A nanobody on the helical face of a phage protein

The surface this nanobody covers is built from two helical stretches and the loops beside them, with small hydrophobic side chains set among polar and charged ones. It belongs to a phage protein from Betaproteobacteria. Every structure and every effect on binding described here is predicted by computation, not measured.

The target sequence: MSSYYVVSVNHTHRRHKYITFWRPDDRGYCWALSNAGKYAEANIRAHLGYYNSGCSSIAVRCQIVDPLGVAPIPGHHDFDAGPVVENTRANWKVLLANMVTQPQYKPHPLFKGARRAEWEMA

The starting nanobody: EVQLVESGGGLVQAGGSLRLFCAASGFTISNAVMAWLRQAPGKRREWVALILGDGDTYYADSVKDRFTISRDNAKNTVSLQMNSLKPEDTAIYFCARTDDSGRYLWGQGTQVTVSS

A model of the two together, with the target as the first chain:
Amino acid sequence: MSSYYVVSVNHTHRRHKYITFWRPDDRGYCWALSNAGKYAEANIRAHLGYYNSGCSSIAVRCQIVDPLGVAPIPGHHDFDAGPVVENTRANWKVLLANMVTQPQYKPHPLFKGARRAEWEMA
Amino acid sequence: EVQLVESGGGLVQAGGSLRLFCAASGFTISNAVMAWLRQAPGKRREWVALILGDGDTYYADSVKDRFTISRDNAKNTVSLQMNSLKPEDTAIYFCARTDDSGRYLWGQGTQVTVSS
Repeated sequence: MSSYYVVSVNHTHRRHKYITFWRPDDRGYCWALSNAGKYAEANIRAHLGYYNSGCSSIAVRCQIVDPLGVAPIPGHHDFDAGPVVENTRANWKVLLANMVTQPQYKPHPLFKGARRAEWEMA
Repeated sequence: EVQLVESGGGLVQAGGSLRLFCAASGFTISNAVMAWLRQAPGKRREWVALILGDGDTYYADSVKDRFTISRDNAKNTVSLQMNSLKPEDTAIYFCARTDDSGRYLWGQGTQVTVSS
């Protein structure tokens, strides 16, 4: 049975170094994958408009996300000891290509180099 | 016991090519998500190539169109063909697998040194 991370599209800001994930049980956000919630596929698919809305969140299998993880900056956060996913075009490309299903709203992630006109055209 | 063992590293001139191999034992790679990562001195480990269970591949921008990841199910190996090598590609290269729970397994690594 596949486990999923939930990626926060709307709480990953252009200048953030790391992509933001949901903590377990919808209890907030984190950068470190070791603190991120691993959501059951059945739960994700039962509530797609919440976990995979596209505009706020996307759900991606853990086995796809984990290879993207890198060590965080040393000494920065003692309670966030696990790997982080850098906020880059390449990492978003992998995440967007591997959402659990096509979301209702097209994701417009913000990262360094993302153009507002390209990402915000209606 | 599950293991990944990297090989094929060495010293190569800039512009040259090298092929890395990753031998898996204790599990089959045929449906696994497999990756190549690298770590240069003083830098963090970064992913360079990913191959999904269905065969789809992804590459970091820094290596796209120069590196090719592939899988040989008969030999239970993953390989990384590296062309047009640059001094910036100098690193220890690691082969990695993740499971459905997101646990990460990787090998000891193989050194690639690209001289200018």

Residues are numbered sequentially along each chain, not by an antibody scheme. The binder's CDR2 lies across both helices, while CDR3 and Val33 of CDR1 meet the helix around target Gln63 and Pro67. Framework residues take part too: Trp47 rests on target Leu68, Ala90 and Val94, and Arg44 forms a salt bridge with target Glu86. Each trial makes replacements in the running best, initially the starting nanobody, and is compared with it.

What does L52Q do in CDR2? Prediction: affinity decreases. Binder Leu52 packs against target Ile64, a pairing of two hydrophobic side chains. Glutamine brings a polar amide that probably finds little to bond with there. The variant has no reliable pose, so its own contacts are unknown.

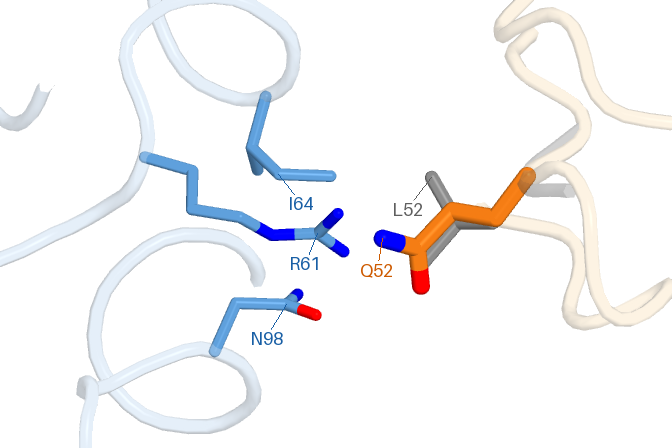
L52Q overlaid on the earlier pose near target Arg61, Ile64 and Asn98, with the old side chain gray, the new one orange and target residues blue. The close-ups each come from a single predicted structure, whose polar contacts are dashed; the description keeps to bonds found in a majority of the models.

How does T98D fare in CDR3? Prediction: the nanobody binds more weakly. Binder Thr98 hydrogen-bonds to the backbone of target Gln63 and packs against Gln63 and Pro67. Aspartate has neither threonine's hydroxyl donor nor its methyl group, so it may fail at both jobs, though its placement is uncertain.

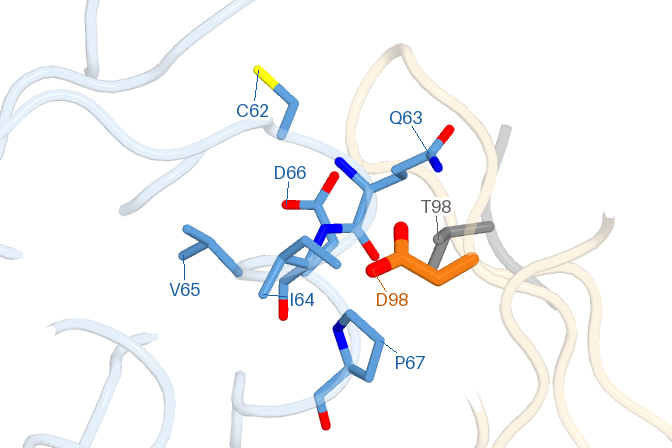
T98D overlaid on the earlier pose, beside target Gln63, Asp66 and Pro67.

What happens with L50W in CDR2? Prediction: affinity falls. Binder Leu50 sits against the ring of target Pro67. Tryptophan is also hydrophobic, but its rigid double ring may be too bulky for the space. No dependable complex emerges to confirm that.

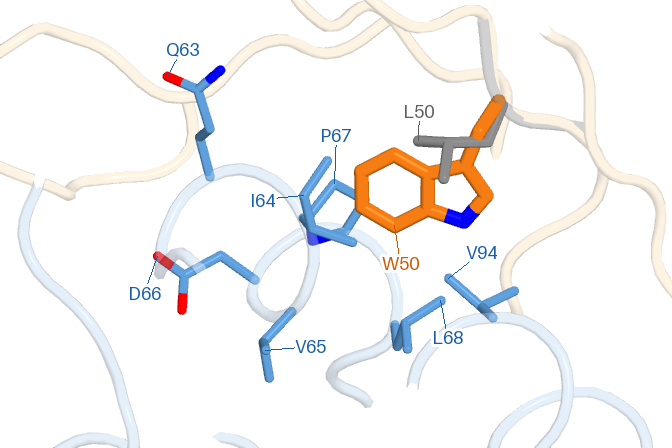
L50W set on the earlier pose among target Ile64, Pro67, Leu68 and Val94.

What about D100M and G102R together in CDR3? Prediction: binding is weaker, with no settled pose. Binder Asp100 only grazes the target's first residues, Cys62 and Gln63, while Gly102 skims Cys62 and Asp66. Two long side chains could crowd this loop, but their effects cannot be separated.

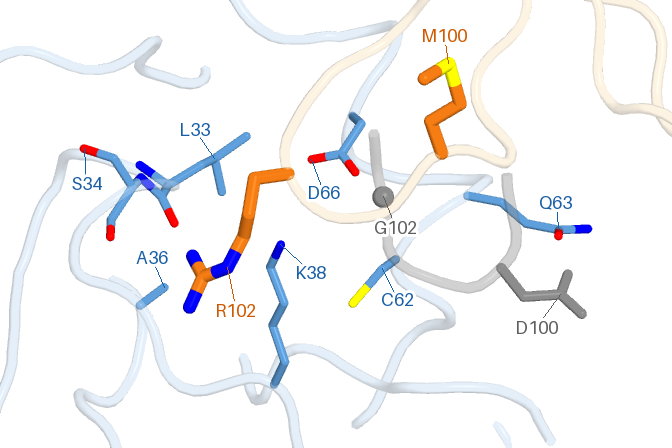
D100M and G102R overlaid on the earlier pose near target Lys38, Cys62, Gln63 and Asp66.

How does the design respond to Y58L with Y104I? Prediction: affinity decreases. In CDR2, Tyr58 lies on target Val94 and Ala97 and hydrogen-bonds to Asn98. In CDR3, Tyr104 lies on target Asp66 and Pro67. Branched side chains may cover these surfaces less well than flat rings, but the pose is unresolved and either replacement could be responsible.

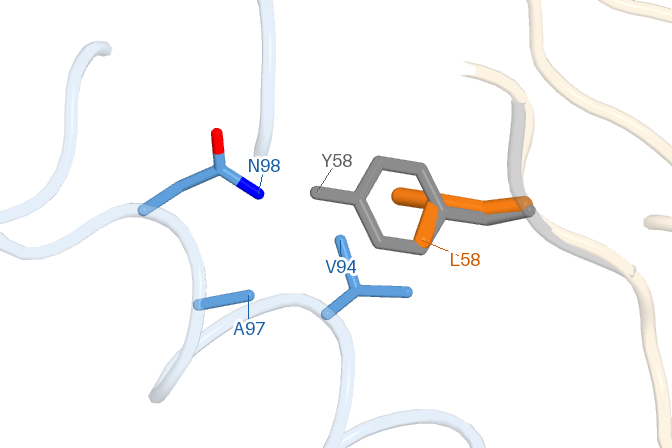
Y58L on the earlier pose, facing target Val94, Ala97 and Asn98.

What is the effect of R103F in CDR3? Prediction: the variant binds more weakly and cannot be placed with confidence. Binder Arg103 makes only glancing contact with target Asp66. Losing a positive charge near that acid might matter, but so faint a contact explains little.

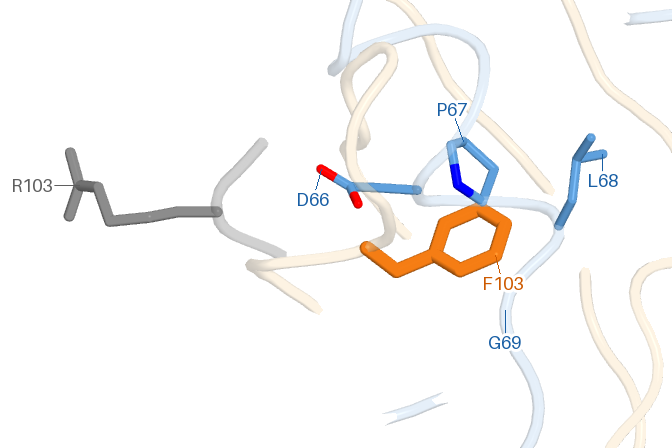
R103F overlaid on the earlier pose near target Asp66, Pro67 and Gly69.

And D100V on its own? Prediction: affinity drops. Binder Asp100 hovers by the target's N-terminus, where exposed backbone offers hydrogen-bond donors. Valine's side chain cannot accept such bonds, which may be the trouble, although the modelled arrangement is too uncertain to tell.

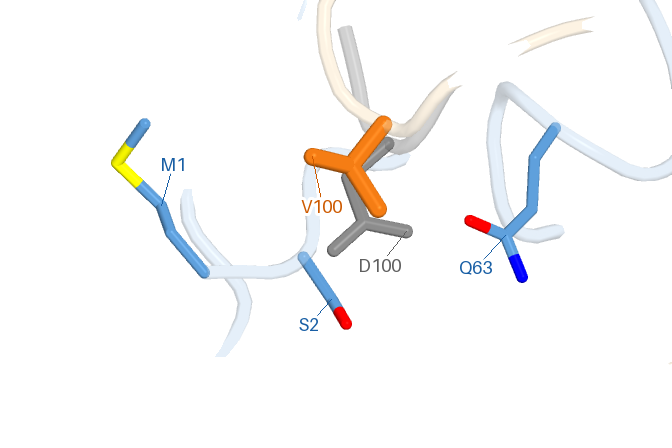
D100V with target Met1, Ser2 and Gln63.

What comes of pairing D100G with S101V? Prediction: binding weakens, and no trustworthy pose results. Binder Ser101 hydrogen-bonds to target Lys38 through its backbone, which valine could in principle still do. A flexible glycine followed by a branched valine may reshape the loop, but neither replacement is isolated.

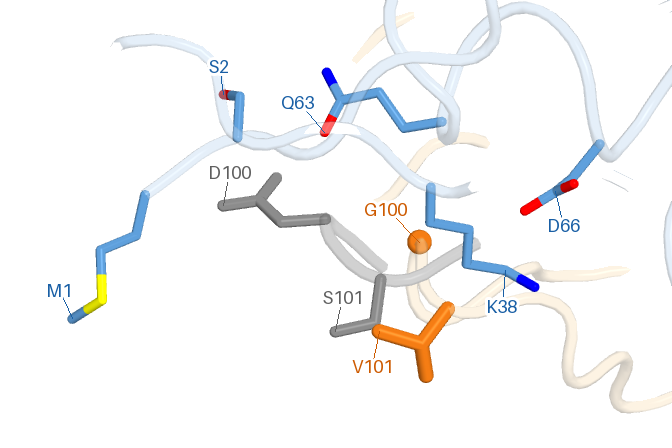
D100G and S101V near target Met1, Ser2, Lys38, Gln63 and Asp66.

What does G102M do alone? Prediction: affinity decreases. Binder Gly102 passes close to target Cys62 and Asp66. With no side chain, glycine fits tight spaces and takes backbone angles that other residues resist. Methionine may forfeit either advantage, though no firm pose shows which.

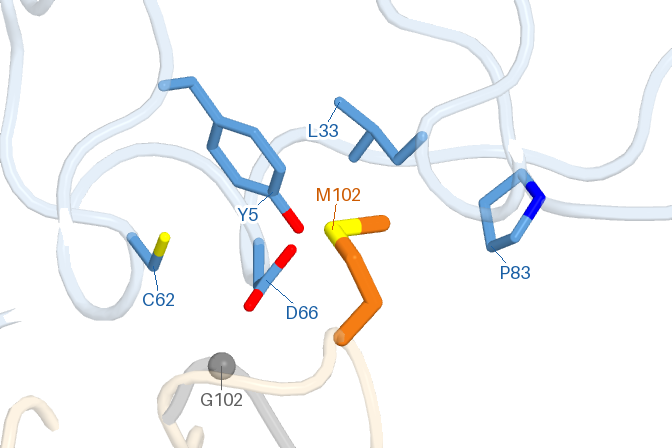
G102M overlaid on the earlier pose near target Tyr5, Leu33, Cys62 and Asp66.

How does L52S compare with the running best? Prediction: it binds more weakly, again without a clear pose. Serine is probably too short and polar to replace binder Leu52 against target Ile64. Together with the glutamine result, this suggests the site prefers a hydrophobic partner.

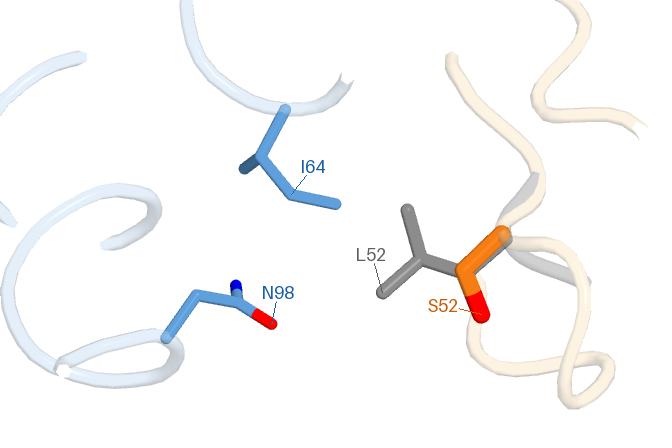
L52S set on the earlier pose beside target Ile64 and Asn98.

What follows from L50A plus D99T? Prediction: affinity is lower. Alanine removes most of the side chain that binder Leu50 lays on target Pro67, whereas Asp99 in CDR3 only brushes Gln63. Lost packing is a plausible cause, but the pose is in doubt and D99T may contribute.

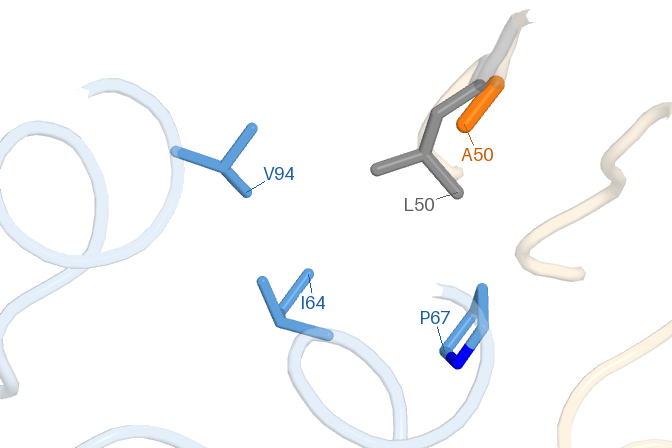
L50A on the earlier pose with target Ile64, Pro67 and Val94.

Where does Y58F lead? Prediction: affinity increases. Binder Phe58 keeps tyrosine's packing on target Val94 and Ala97 and gives up the hydrogen bond to Asn98. The ring therefore seems to be the useful part, and the hydroxyl's bond may not repay the cost of leaving water. Y58F is carried forward into the running best.

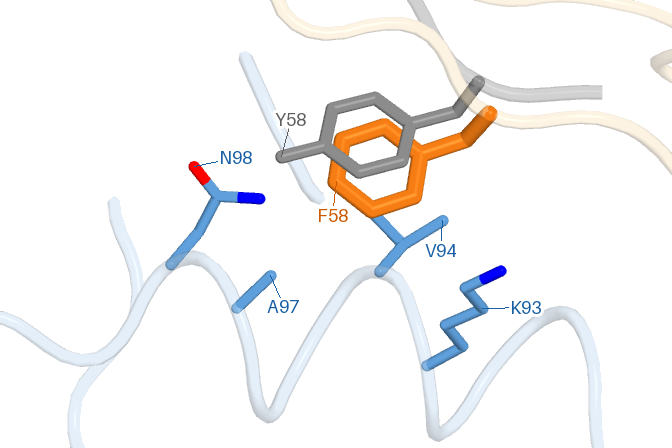
Y58F against target Lys93, Val94, Ala97 and Asn98.

What do D99P and G102D do in CDR3? Prediction: the nanobody binds much more weakly, with no credible pose. Binder Asp99 lightly touches target Gln63, and Gly102 lightly touches Asp66. Proline restricts the backbone, while the new aspartate would bring a negative charge near another. Either or both could account for the large loss.

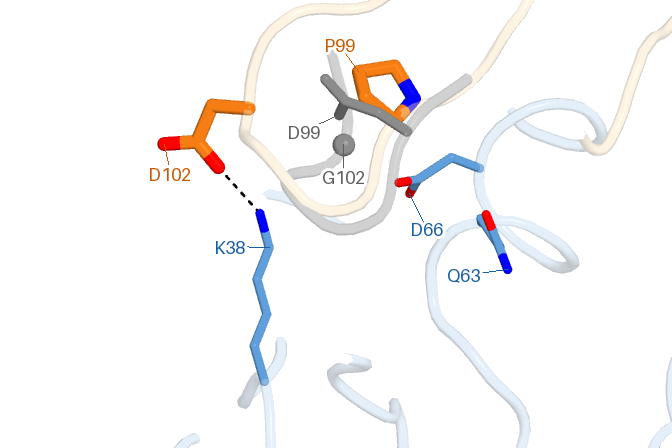
D99P and G102D near target Lys38, Gln63 and Asp66.

How do D100E and Y104A fare together? Prediction: the variant binds more tightly. Where binder Asp100 merely grazed the target, Glu100 packs on Met1 and Ser2, hydrogen-bonds to their backbone, and makes a backbone-to-backbone bond with Ser3. Glutamate's extra carbon plausibly supplies the reach. Meanwhile Ala104 makes no lasting contact, giving up tyrosine's packing on target Asp66 and Pro67 and its bond to the Asp66 backbone. The gain belongs to the pair, and both replacements enter the running best.

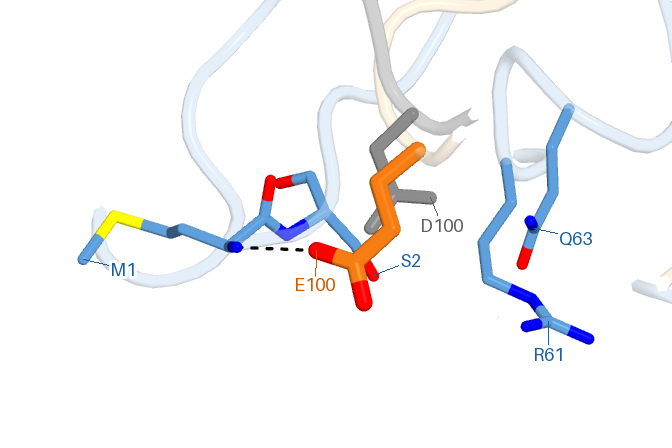
D100E with target Met1, Ser2, Arg61 and Gln63.

What happens when L50M accompanies L52H? Prediction: affinity decreases sharply. In the running best, binder Leu50 packs on target Pro67 and Val94, and Leu52 on Ile64. A floppier methionine and a polar histidine ring may spoil this hydrophobic patch, but without a reliable pose or separate trials the loss cannot be apportioned.

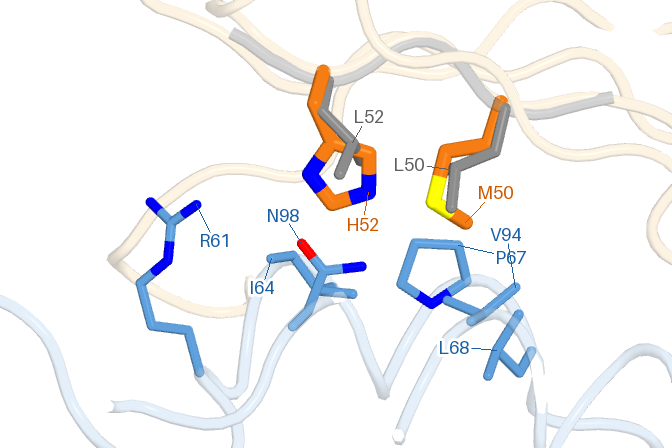
L50M and L52H overlaid on the earlier pose near target Ile64, Pro67, Leu68 and Val94.

What does S101N bring to CDR3? Prediction: binding is weaker. Binder Asn101 keeps the backbone hydrogen bond that serine makes to target Lys38, and its larger side chain adds no steady contact. The contacts do not explain the decline.

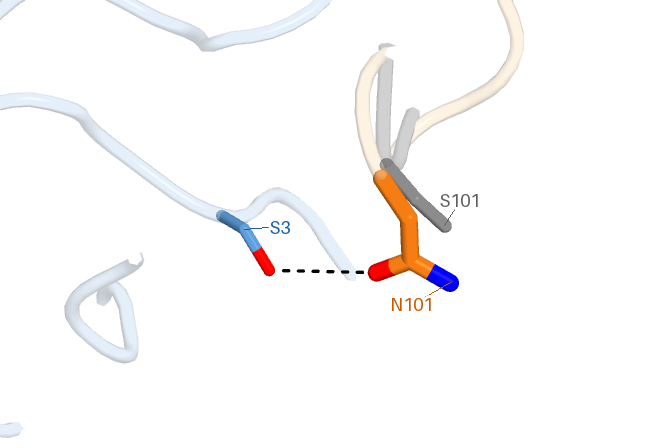
S101N beside target Ser3.

How does G102V turn out? Prediction: affinity falls steeply, and the pose becomes uncertain. Binder Gly102 skirts target Cys62, Gln63 and Asp66, and valine branches right next to the backbone. Every variant that replaces this glycine is predicted to bind more weakly, which suggests a need for its small size or backbone freedom.

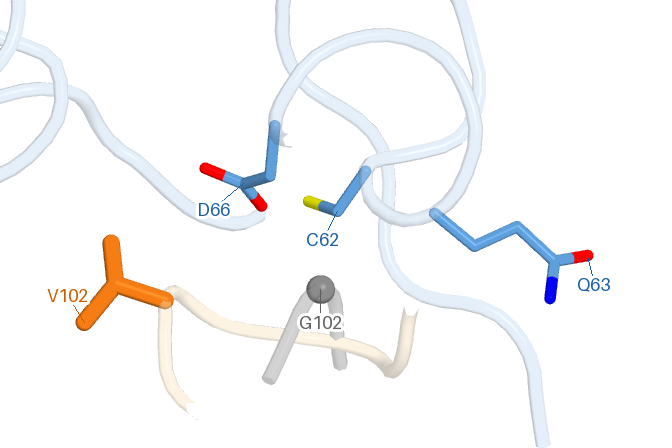
G102V overlaid on the earlier pose by target Cys62, Gln63 and Asp66.

What about I29V in CDR1 with R103K in CDR3? Prediction: affinity increases. Neither binder position holds a steady contact with the target before or after, so the interface offers no explanation. These conservative replacements might alter how the loops sit, and neither can be credited alone. Both join the running best.

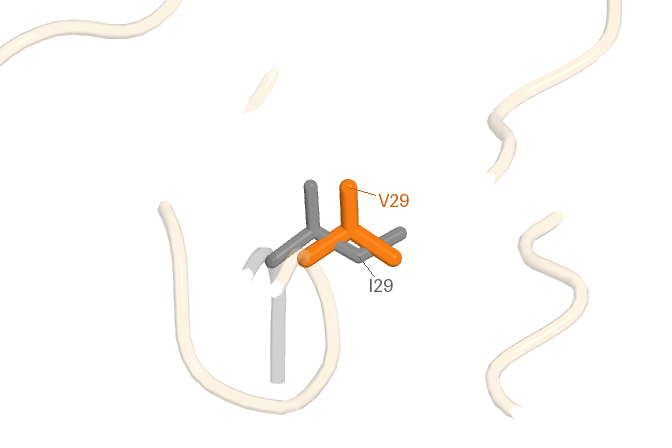
I29V, with no target residue close enough to be drawn.

What does S101N do in this background? Prediction: affinity is essentially unchanged. Binder Asn101 retains the backbone bond to target Lys38 and now also hydrogen-bonds to Ser3. An extra bond need not be a net gain, perhaps because an exposed amide bonds just as well to water. The running best keeps serine.

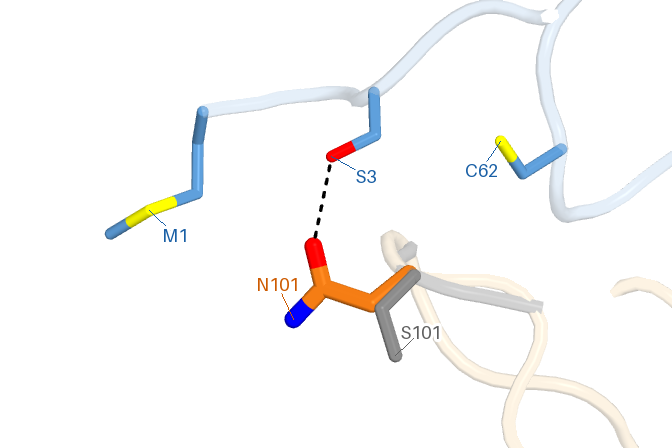
S101N with target Met1, Ser3 and Cys62.

The best design overall carries I29V, Y58F, D100E, R103K and Y104A. It has a confidently modelled interface and is predicted to bind far more tightly than the starting nanobody.

Its sequence: EVQLVESGGGLVQAGGSLRLFCAASGFTVSNAVMAWLRQAPGKRREWVALILGDGDTFYADSVKDRFTISRDNAKNTVSLQMNSLKPEDTAIYFCARTDESGKALWGQGTQVTVSS

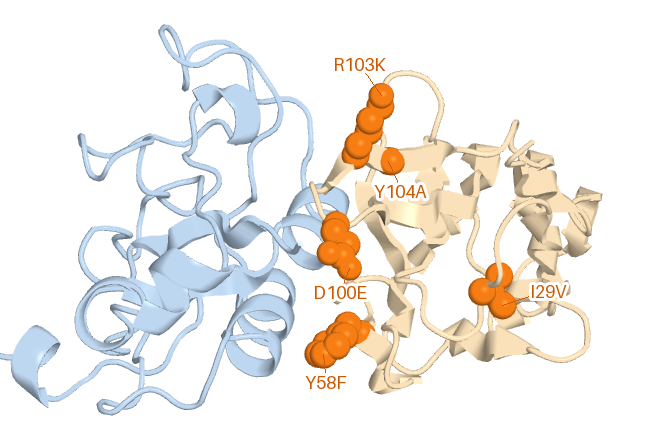
The final complex, with the target pale blue, the binder pale orange and side chains that differ from the start as orange spheres.

The predictions favor a binder that covers the two helices with well-fitted hydrophobic side chains: Leu50 on target Pro67 and Val94, Leu52 on Ile64, and Phe58 on Lys93, Val94 and Ala97. Binder Val33, Arg44 and Trp47 also carry the interface, with Trp47 adding a hydrogen bond to target Asn91, though none is ever replaced.

In CDR3, the predictions favor polar contacts and a compact loop. Thr98 bonds to the backbone of target Gln63, Glu100 reaches the N-terminus, Ser101 holds Lys38 through its backbone, and position 102 stays glycine. The support for Glu100 comes jointly with Ala104, and that for Val29 jointly with Lys103. On this computed evidence, the things to avoid are polar residues at binder position 52, a bulky ring at 50, aspartate at 98, valine at 100, phenylalanine at 103 and a side chain at 102.